The target is bacterial spermidine N(1)-acetyltransferase: MKKVLETDRLLLRELTVEDADNFYKLNENPNVIRYTGDSPFEDIQEAYTFLQNYKDYEVNGYGRWAVIDRSSHEFLGWCGLKYDRSKDETDIGFRFFEEHWNNGLATESAAACLKYGFEKLNLKKIIGRAMSDNIASIMVLQKLGLTFDKEFDFDGHKGFIYTIQKNR

The starting nanobody, numbered sequentially along its chain: QVQLQESGGGLVEAGGSLRLSCLGSGLTSSILVMGWFRQAPGKEREFVASINPVIDQPNYADSVKGRFTISRDNAKNTVYLQMSSLKPEDTAVYYCAGLLASDEVVWGQGTQVTVSS

Predicted structure:
Amino acid sequence: MKKVLETDRLLLRELTVEDADNFYKLNENPNVIRYTGDSPFEDIQEAYTFLQNYKDYEVNGYGRWAVIDRSSHEFLGWCGLKYDRSKDETDIGFRFFEEHWNNGLATESAAACLKYGFEKLNLKKIIGRAMSDNIASIMVLQKLGLTFDKEFDFDGHKGFIYTIQKNR
Amino acid sequence: QVQLQESGGGLVEAGGSLRLSCLGSGLTSSILVMGWFRQAPGKEREFVASINPVIDQPNYADSVKGRFTISRDNAKNTVYLQMSSLKPEDTAVYYCAGLLASDEVVWGQGTQVTVSS
Repeated sequence: MKKVLETDRLLLRELTVEDADNFYKLNENPNVIRYTGDSPFEDIQEAYTFLQNYKDYEVNGYGRWAVIDRSSHEFLGWCGLKYDRSKDETDIGFRFFEEHWNNGLATESAAACLKYGFEKLNLKKIIGRAMSDNIASIMVLQKLGLTFDKEFDFDGHKGFIYTIQKNR
Repeated sequence: QVQLQESGGGLVEAGGSLRLSCLGSGLTSSILVMGWFRQAPGKEREFVASINPVIDQPNYADSVKGRFTISRDNAKNTVYLQMSSLKPEDTAVYYCAGLLASDEVVWGQGTQVTVSS
């Protein structure tokens, strides 16, 4: 287990192949993946293979992290930073089990990830992407201080890019 | 417990102006971002404008930038949407929304804006 950061309620750590069952179940719920452009994994083995091949930590020094409840040790979802080499951009993203929505976990985890990205990783800019009808995600990004940048094509859907600069 | 109430909608000619108001009541100190969304007939609800009161940062969708202005009066727990240069495609039900500390979104009941040509 490689710990990345903690918040009042949360531990963020690197994902491992031992998370495959939770990763499969998280992405099985159509409400969770509704606005992501992703398909669910066909089975736990596909989720395991995805995690086994996840090299972002090794290659970039950061990635999406498991979000763990500090008191119960429950896997709640993931939150973190993803580098896109083709555009030289880093995004913030999060995904939680539906039963944990509306508990402030997206804001708590993403705020900590943004601070980590700016202060520890020395990133200058972080973006957020959302489909235009993903109202909850849009408002969380705005709460975190990201501002509207532009429209873009989100896998055939209208999407928005929000940005935040270091020192905002 | 938190309630949002829109007002100021109506019928207006193209090129005209309207000012929408959104009054918050209840435990309104728990609302951390407020914004406006709209839904035209047969379409999904879409973002129009929002304001983060901590950093006083407005955000606008491209379709309204330069024509609409969001502002707030924290003493009155009210957010305004000043709409100018209205077009028929601005016809929609306009909803006020607030994001709570829990990341739950609370909605008002909506106010109809109809822009005639």

All structures here are computed, and every effect on binding is a prediction that no experiment has tested.

Problem: What does the swap S102N do in the binder's CDR3?

Solution: Predicted affinity holds steady. Asparagine adds a hydrogen bond to the backbone of target N102, but both residues pair with target N103 and G104 through the main chain, which may make the side chain secondary. The starting design remains the incumbent, the best so far.

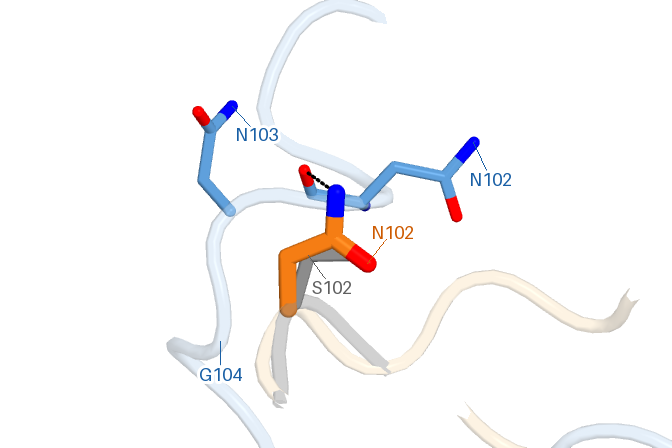
S102N, with the old side chain gray, the new one orange, and target N102, N103 and G104 blue. Only one of the repeated predictions is pictured each time, with dashes for its possible hydrogen bonds; the description keeps to bonds found in a majority of the models.

Problem: How do V33A in CDR1, N52D in CDR2, and G98S and L99H in CDR3 fare together?

Solution: They are predicted to weaken binding greatly. In the incumbent, binder V33 and L99 rest against target M139 and K143, G98 grazes M139, and N52 hydrogen-bonds to the target backbone. The variant cannot be placed reliably. Poorer hydrophobic packing is plausible, but no single swap can be blamed.

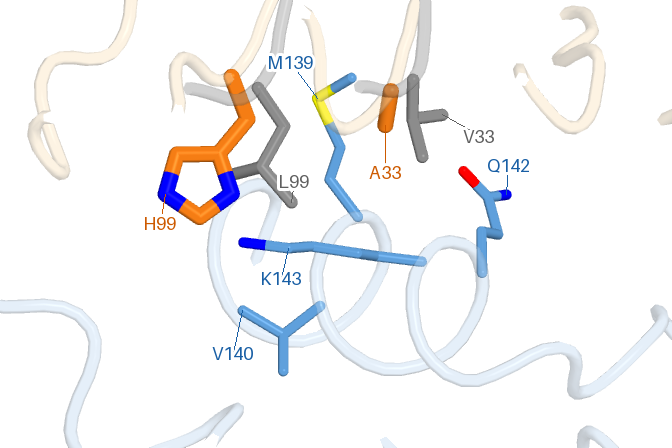
L99H and V33A, laid onto the incumbent's pose beside target M139, V140, Q142 and K143.

Problem: What if S50A removes a hydroxyl from CDR2?

Solution: Predicted binding is essentially unchanged, so serine stays. A hydrogen bond to target Q142 gives way to simple packing, while contacts elsewhere come and go. That bond appears dispensable.

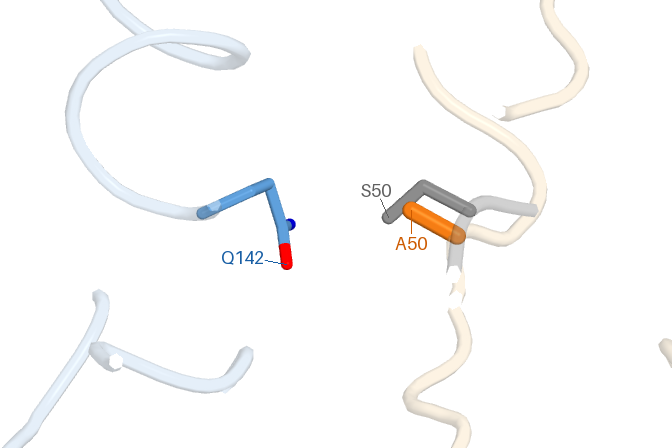
S50A beside target Q142.

Problem: What follows from D103S in CDR3?

Solution: Predicted affinity falls sharply. The aspartate forms a salt bridge with target K143, hydrogen-bonds to the side chain and backbone of T107, and lies against G104 and V140. Serine, shorter and uncharged, probably cannot sustain this network, though the variant's pose is too uncertain to tell.

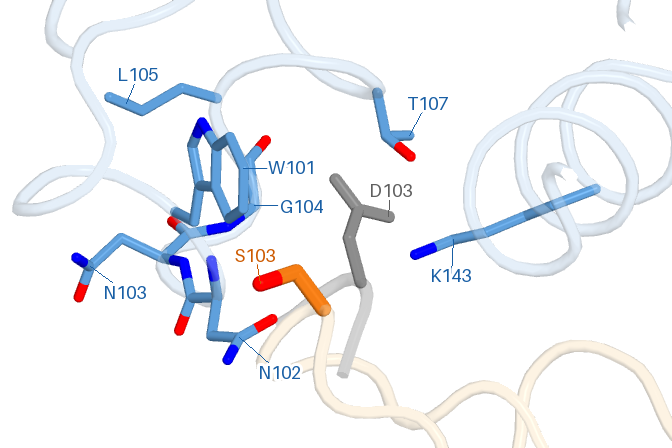
D103S, laid onto the incumbent's pose near target G104, T107 and K143.

Problem: Does shortening a CDR3 side chain with L99V matter?

Solution: Predicted affinity stays level, and leucine is retained. Valine still touches target M139 and K143 but no longer reaches V140, suggesting that a smaller hydrophobic residue covers enough of this helix.

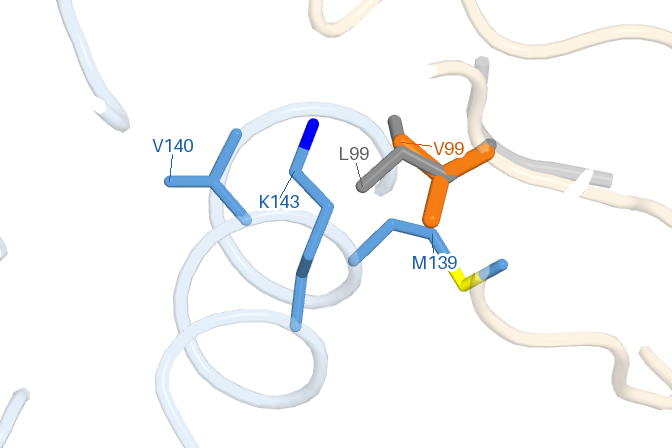
L99V with target M139, V140 and K143.

Problem: What happens when V33P puts proline into CDR1?

Solution: The swap is predicted to destabilize the complex severely. Valine nestles against target M139, Q142 and K143, whereas proline makes no lasting contact, and neighboring binder L32 loses K143 too. Proline's constrained backbone may reshape the loop.

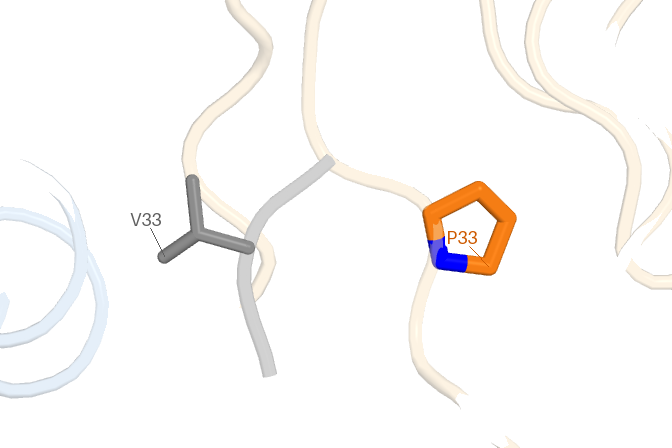
V33P, with the old binder laid onto the new pose.

Problem: What comes of combining L32E and V33Y in CDR1 with S50L and Q57T in CDR2?

Solution: The set is predicted to diminish binding. E32 gains a salt bridge to target K143, and Y33 bonds to that residue's backbone but gives up M139. L50 replaces a hydrogen bond to target Q142 with packing, and T57 loses target T147. Lost packing may outweigh the new polar contacts, although this round cannot separate the swaps.

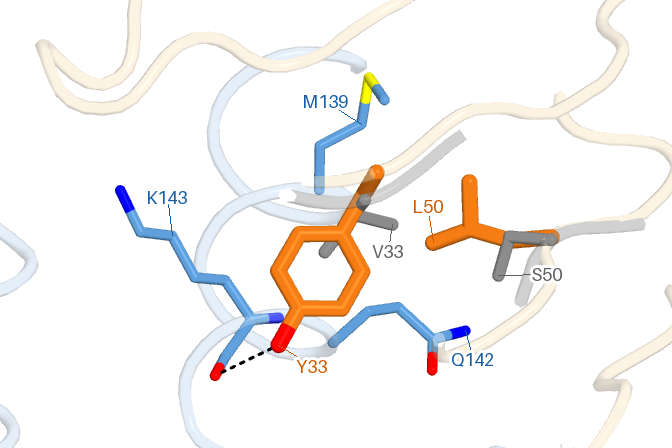
V33Y and S50L with target M139, Q142 and K143.

Problem: What about S50Y and N59H in CDR2, with L99M and D103N in CDR3?

Solution: Predicted affinity falls steeply, and no dependable pose emerges. Previously, binder S50 bonds to target Q142, N59 to the backbone of target F148, and L99 covers target M139. Removing the D103 charge that pairs with target K143 is one suspect, and crowding by tyrosine is another.

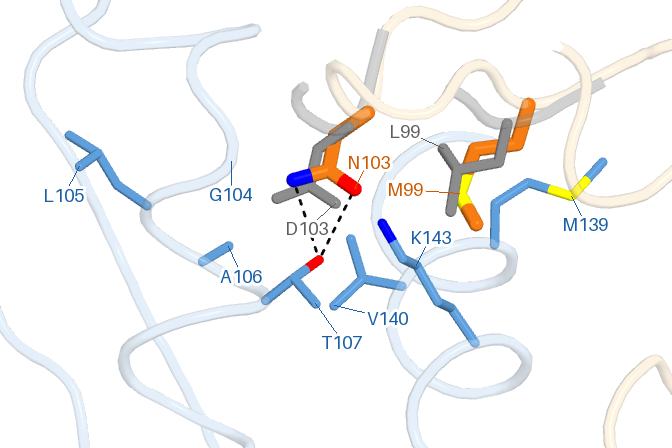
D103N and L99M near target T107, M139, V140 and K143.

Problem: How does the complex respond to V105T in CDR3?

Solution: It is predicted to be greatly destabilized. Valine sits on target A136 and M139, while the threonine variant has no trustworthy placement. The two side chains are similar in shape, so the likely cost is bringing a hydroxyl onto a nonpolar patch.

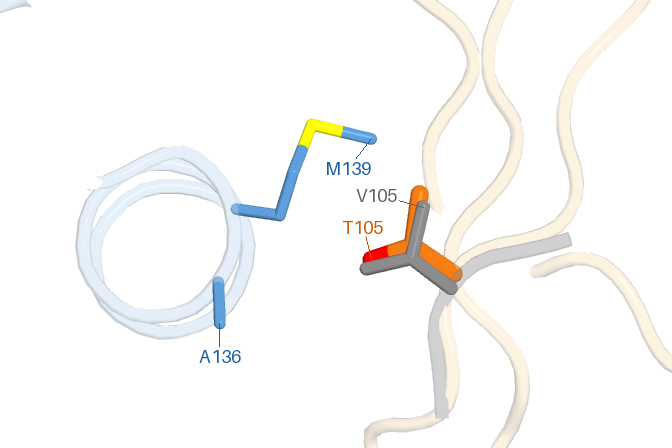
V105T with target A136 and M139.

Problem: What does a positive charge in CDR1, from L32K, do?

Solution: It is predicted to strengthen binding, and this variant becomes the incumbent. Lysine lies against target K143, as leucine does, while binder N52 loses its bond to the backbone of target Q142. These contacts do not explain the gain, particularly with like charges side by side.

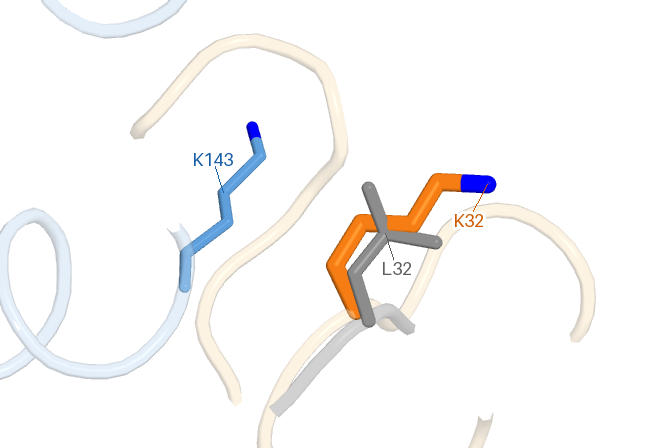
L32K beside target K143.

Problem: With K32 in place, does I55L in CDR2 make a difference?

Solution: Predicted affinity rises, and L55 is carried forward. Isoleucine has no consistent contact, and leucine only brushes target G145. However, binder N52 gains hydrogen bonds to the backbone of target Q142 and K143, so the altered branching may help indirectly by settling the loop.

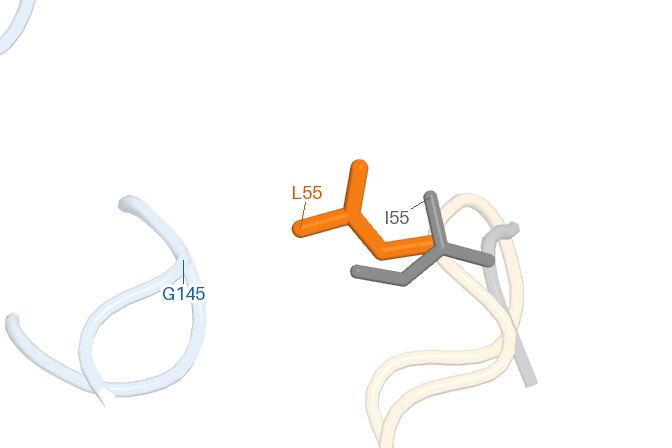
I55L beside target G145.

Problem: What results from N52L and L55Y in CDR2, plus D103G and V105L in CDR3?

Solution: This round is predicted to diminish binding drastically, leaving the pose unresolved. The swaps remove the polar groups through which N52 holds the target backbone and D103 holds target T107 and K143. They also add bulk beside target G145 and the A136 and M139 patch. Losing D103 could suffice, judging from D103S, but the others may contribute.

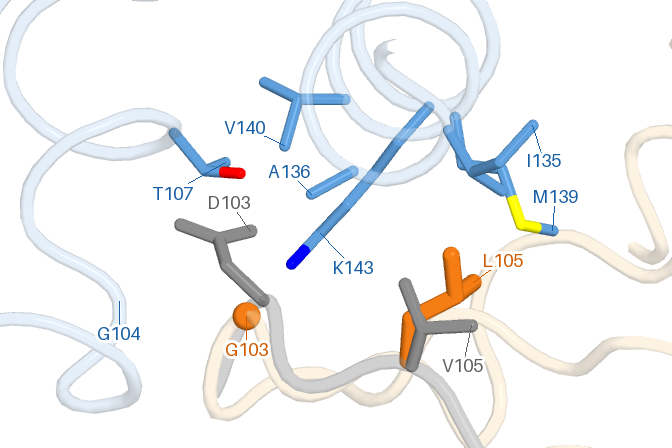
D103G and V105L, laid onto the incumbent's pose near target T107, A136, M139 and K143.

Problem: What is the effect of adding a negative charge to CDR3 with A101D?

Solution: Predicted affinity is about the same, and the incumbent stands. Either residue hydrogen-bonds to target K143 through its own backbone, and the new carboxylate forms no salt bridge, which may be why it matters so little.

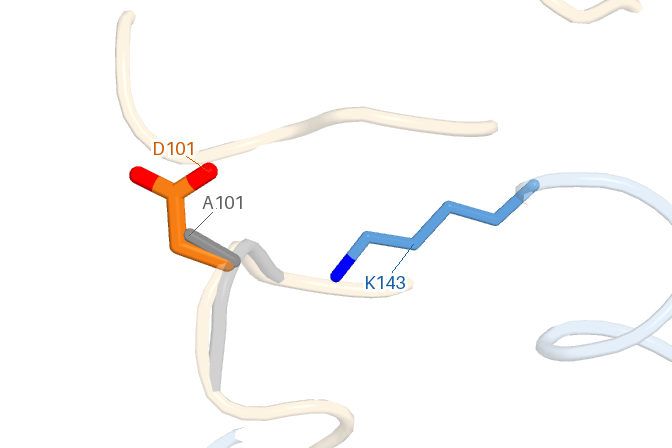
A101D beside target K143.

Problem: Where do G35Q in CDR1, S50P and N52G in CDR2, and S102K in CDR3 lead?

Solution: Together they are predicted to weaken binding substantially. Q35 presses on target M139, which glycine hardly reaches, and K102 keeps the main-chain bonds to target N103 and G104. Yet P50 and G52 forfeit the hydrogen bonds to target Q142 and K143. Since S50A is tolerated, losing N52 or distorting the backbone seems likelier to matter than losing the hydroxyl, though no swap is isolated.

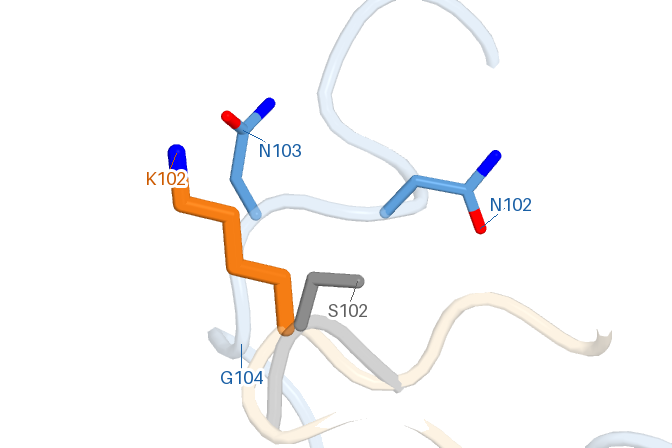
S102K with target N102, N103 and G104.

Problem: What if S30R in CDR1 and P58L in CDR2 accompany A101D and S102N in CDR3?

Solution: The combination is predicted to boost binding and becomes the incumbent. Positions 30 and 58 make no persistent target contact before or after. D101 keeps its backbone bond to target K143, and binder N102 again adds a bond to the backbone of target N102. Both CDR3 swaps are neutral alone in earlier rounds, so indirect or joint effects are possible, but the contacts leave the cause open.

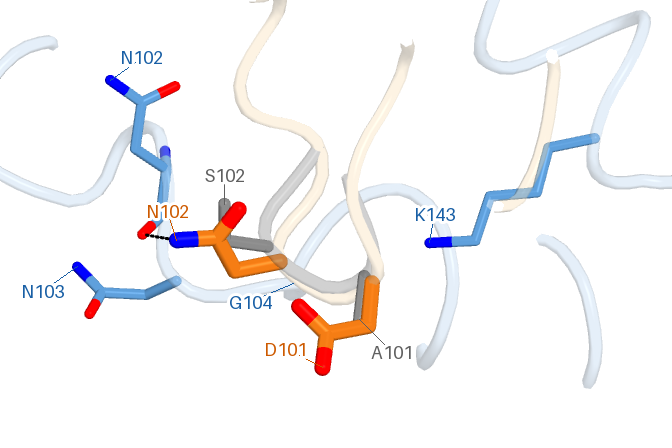
S102N and A101D with target N102, N103, G104 and K143.

The best design overall carries S30R, L32K, I55L, P58L, A101D and S102N. Its interface is modeled with confidence, and its predicted affinity is far above that of the start.

Its sequence: QVQLQESGGGLVEAGGSLRLSCLGSGLTSRIKVMGWFRQAPGKEREFVASINPVLDQLNYADSVKGRFTISRDNAKNTVYLQMSSLKPEDTAVYYCAGLLDNDEVVWGQGTQVTVSS

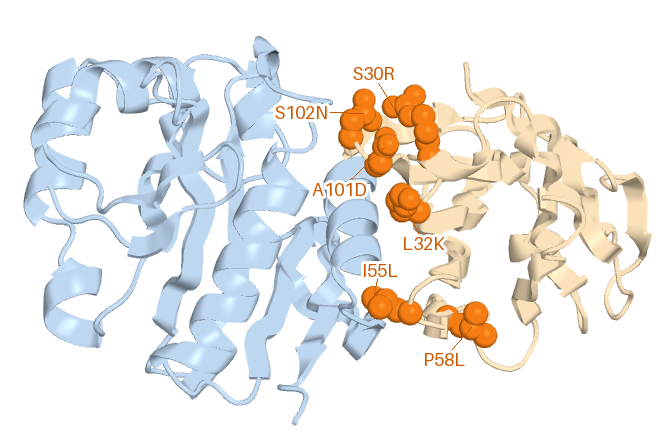
The final complex, with the target pale blue, the binder pale orange, and side chains that differ from the start as orange spheres.

What, then, does this target want from a binder? The predictions favor nonpolar cover for the target helix bearing I135, A136, M139 and V140, supplied by binder V33, L99 and V105 alongside framework F37 and W107. They also favor aspartate at binder position 103, linking target T107 and K143, and retain the hydrogen bonds from binder N52 and N59 to the target backbone. Lysine at binder position 32 and leucine at 55 are preferred for less certain reasons.

There is latitude at binder positions 101 and 102, which bond largely through the main chain, and room for alanine at 50 or valine at 99. The predictions argue against proline at 33, a polar side chain such as threonine at 105, and giving up the aspartate at 103.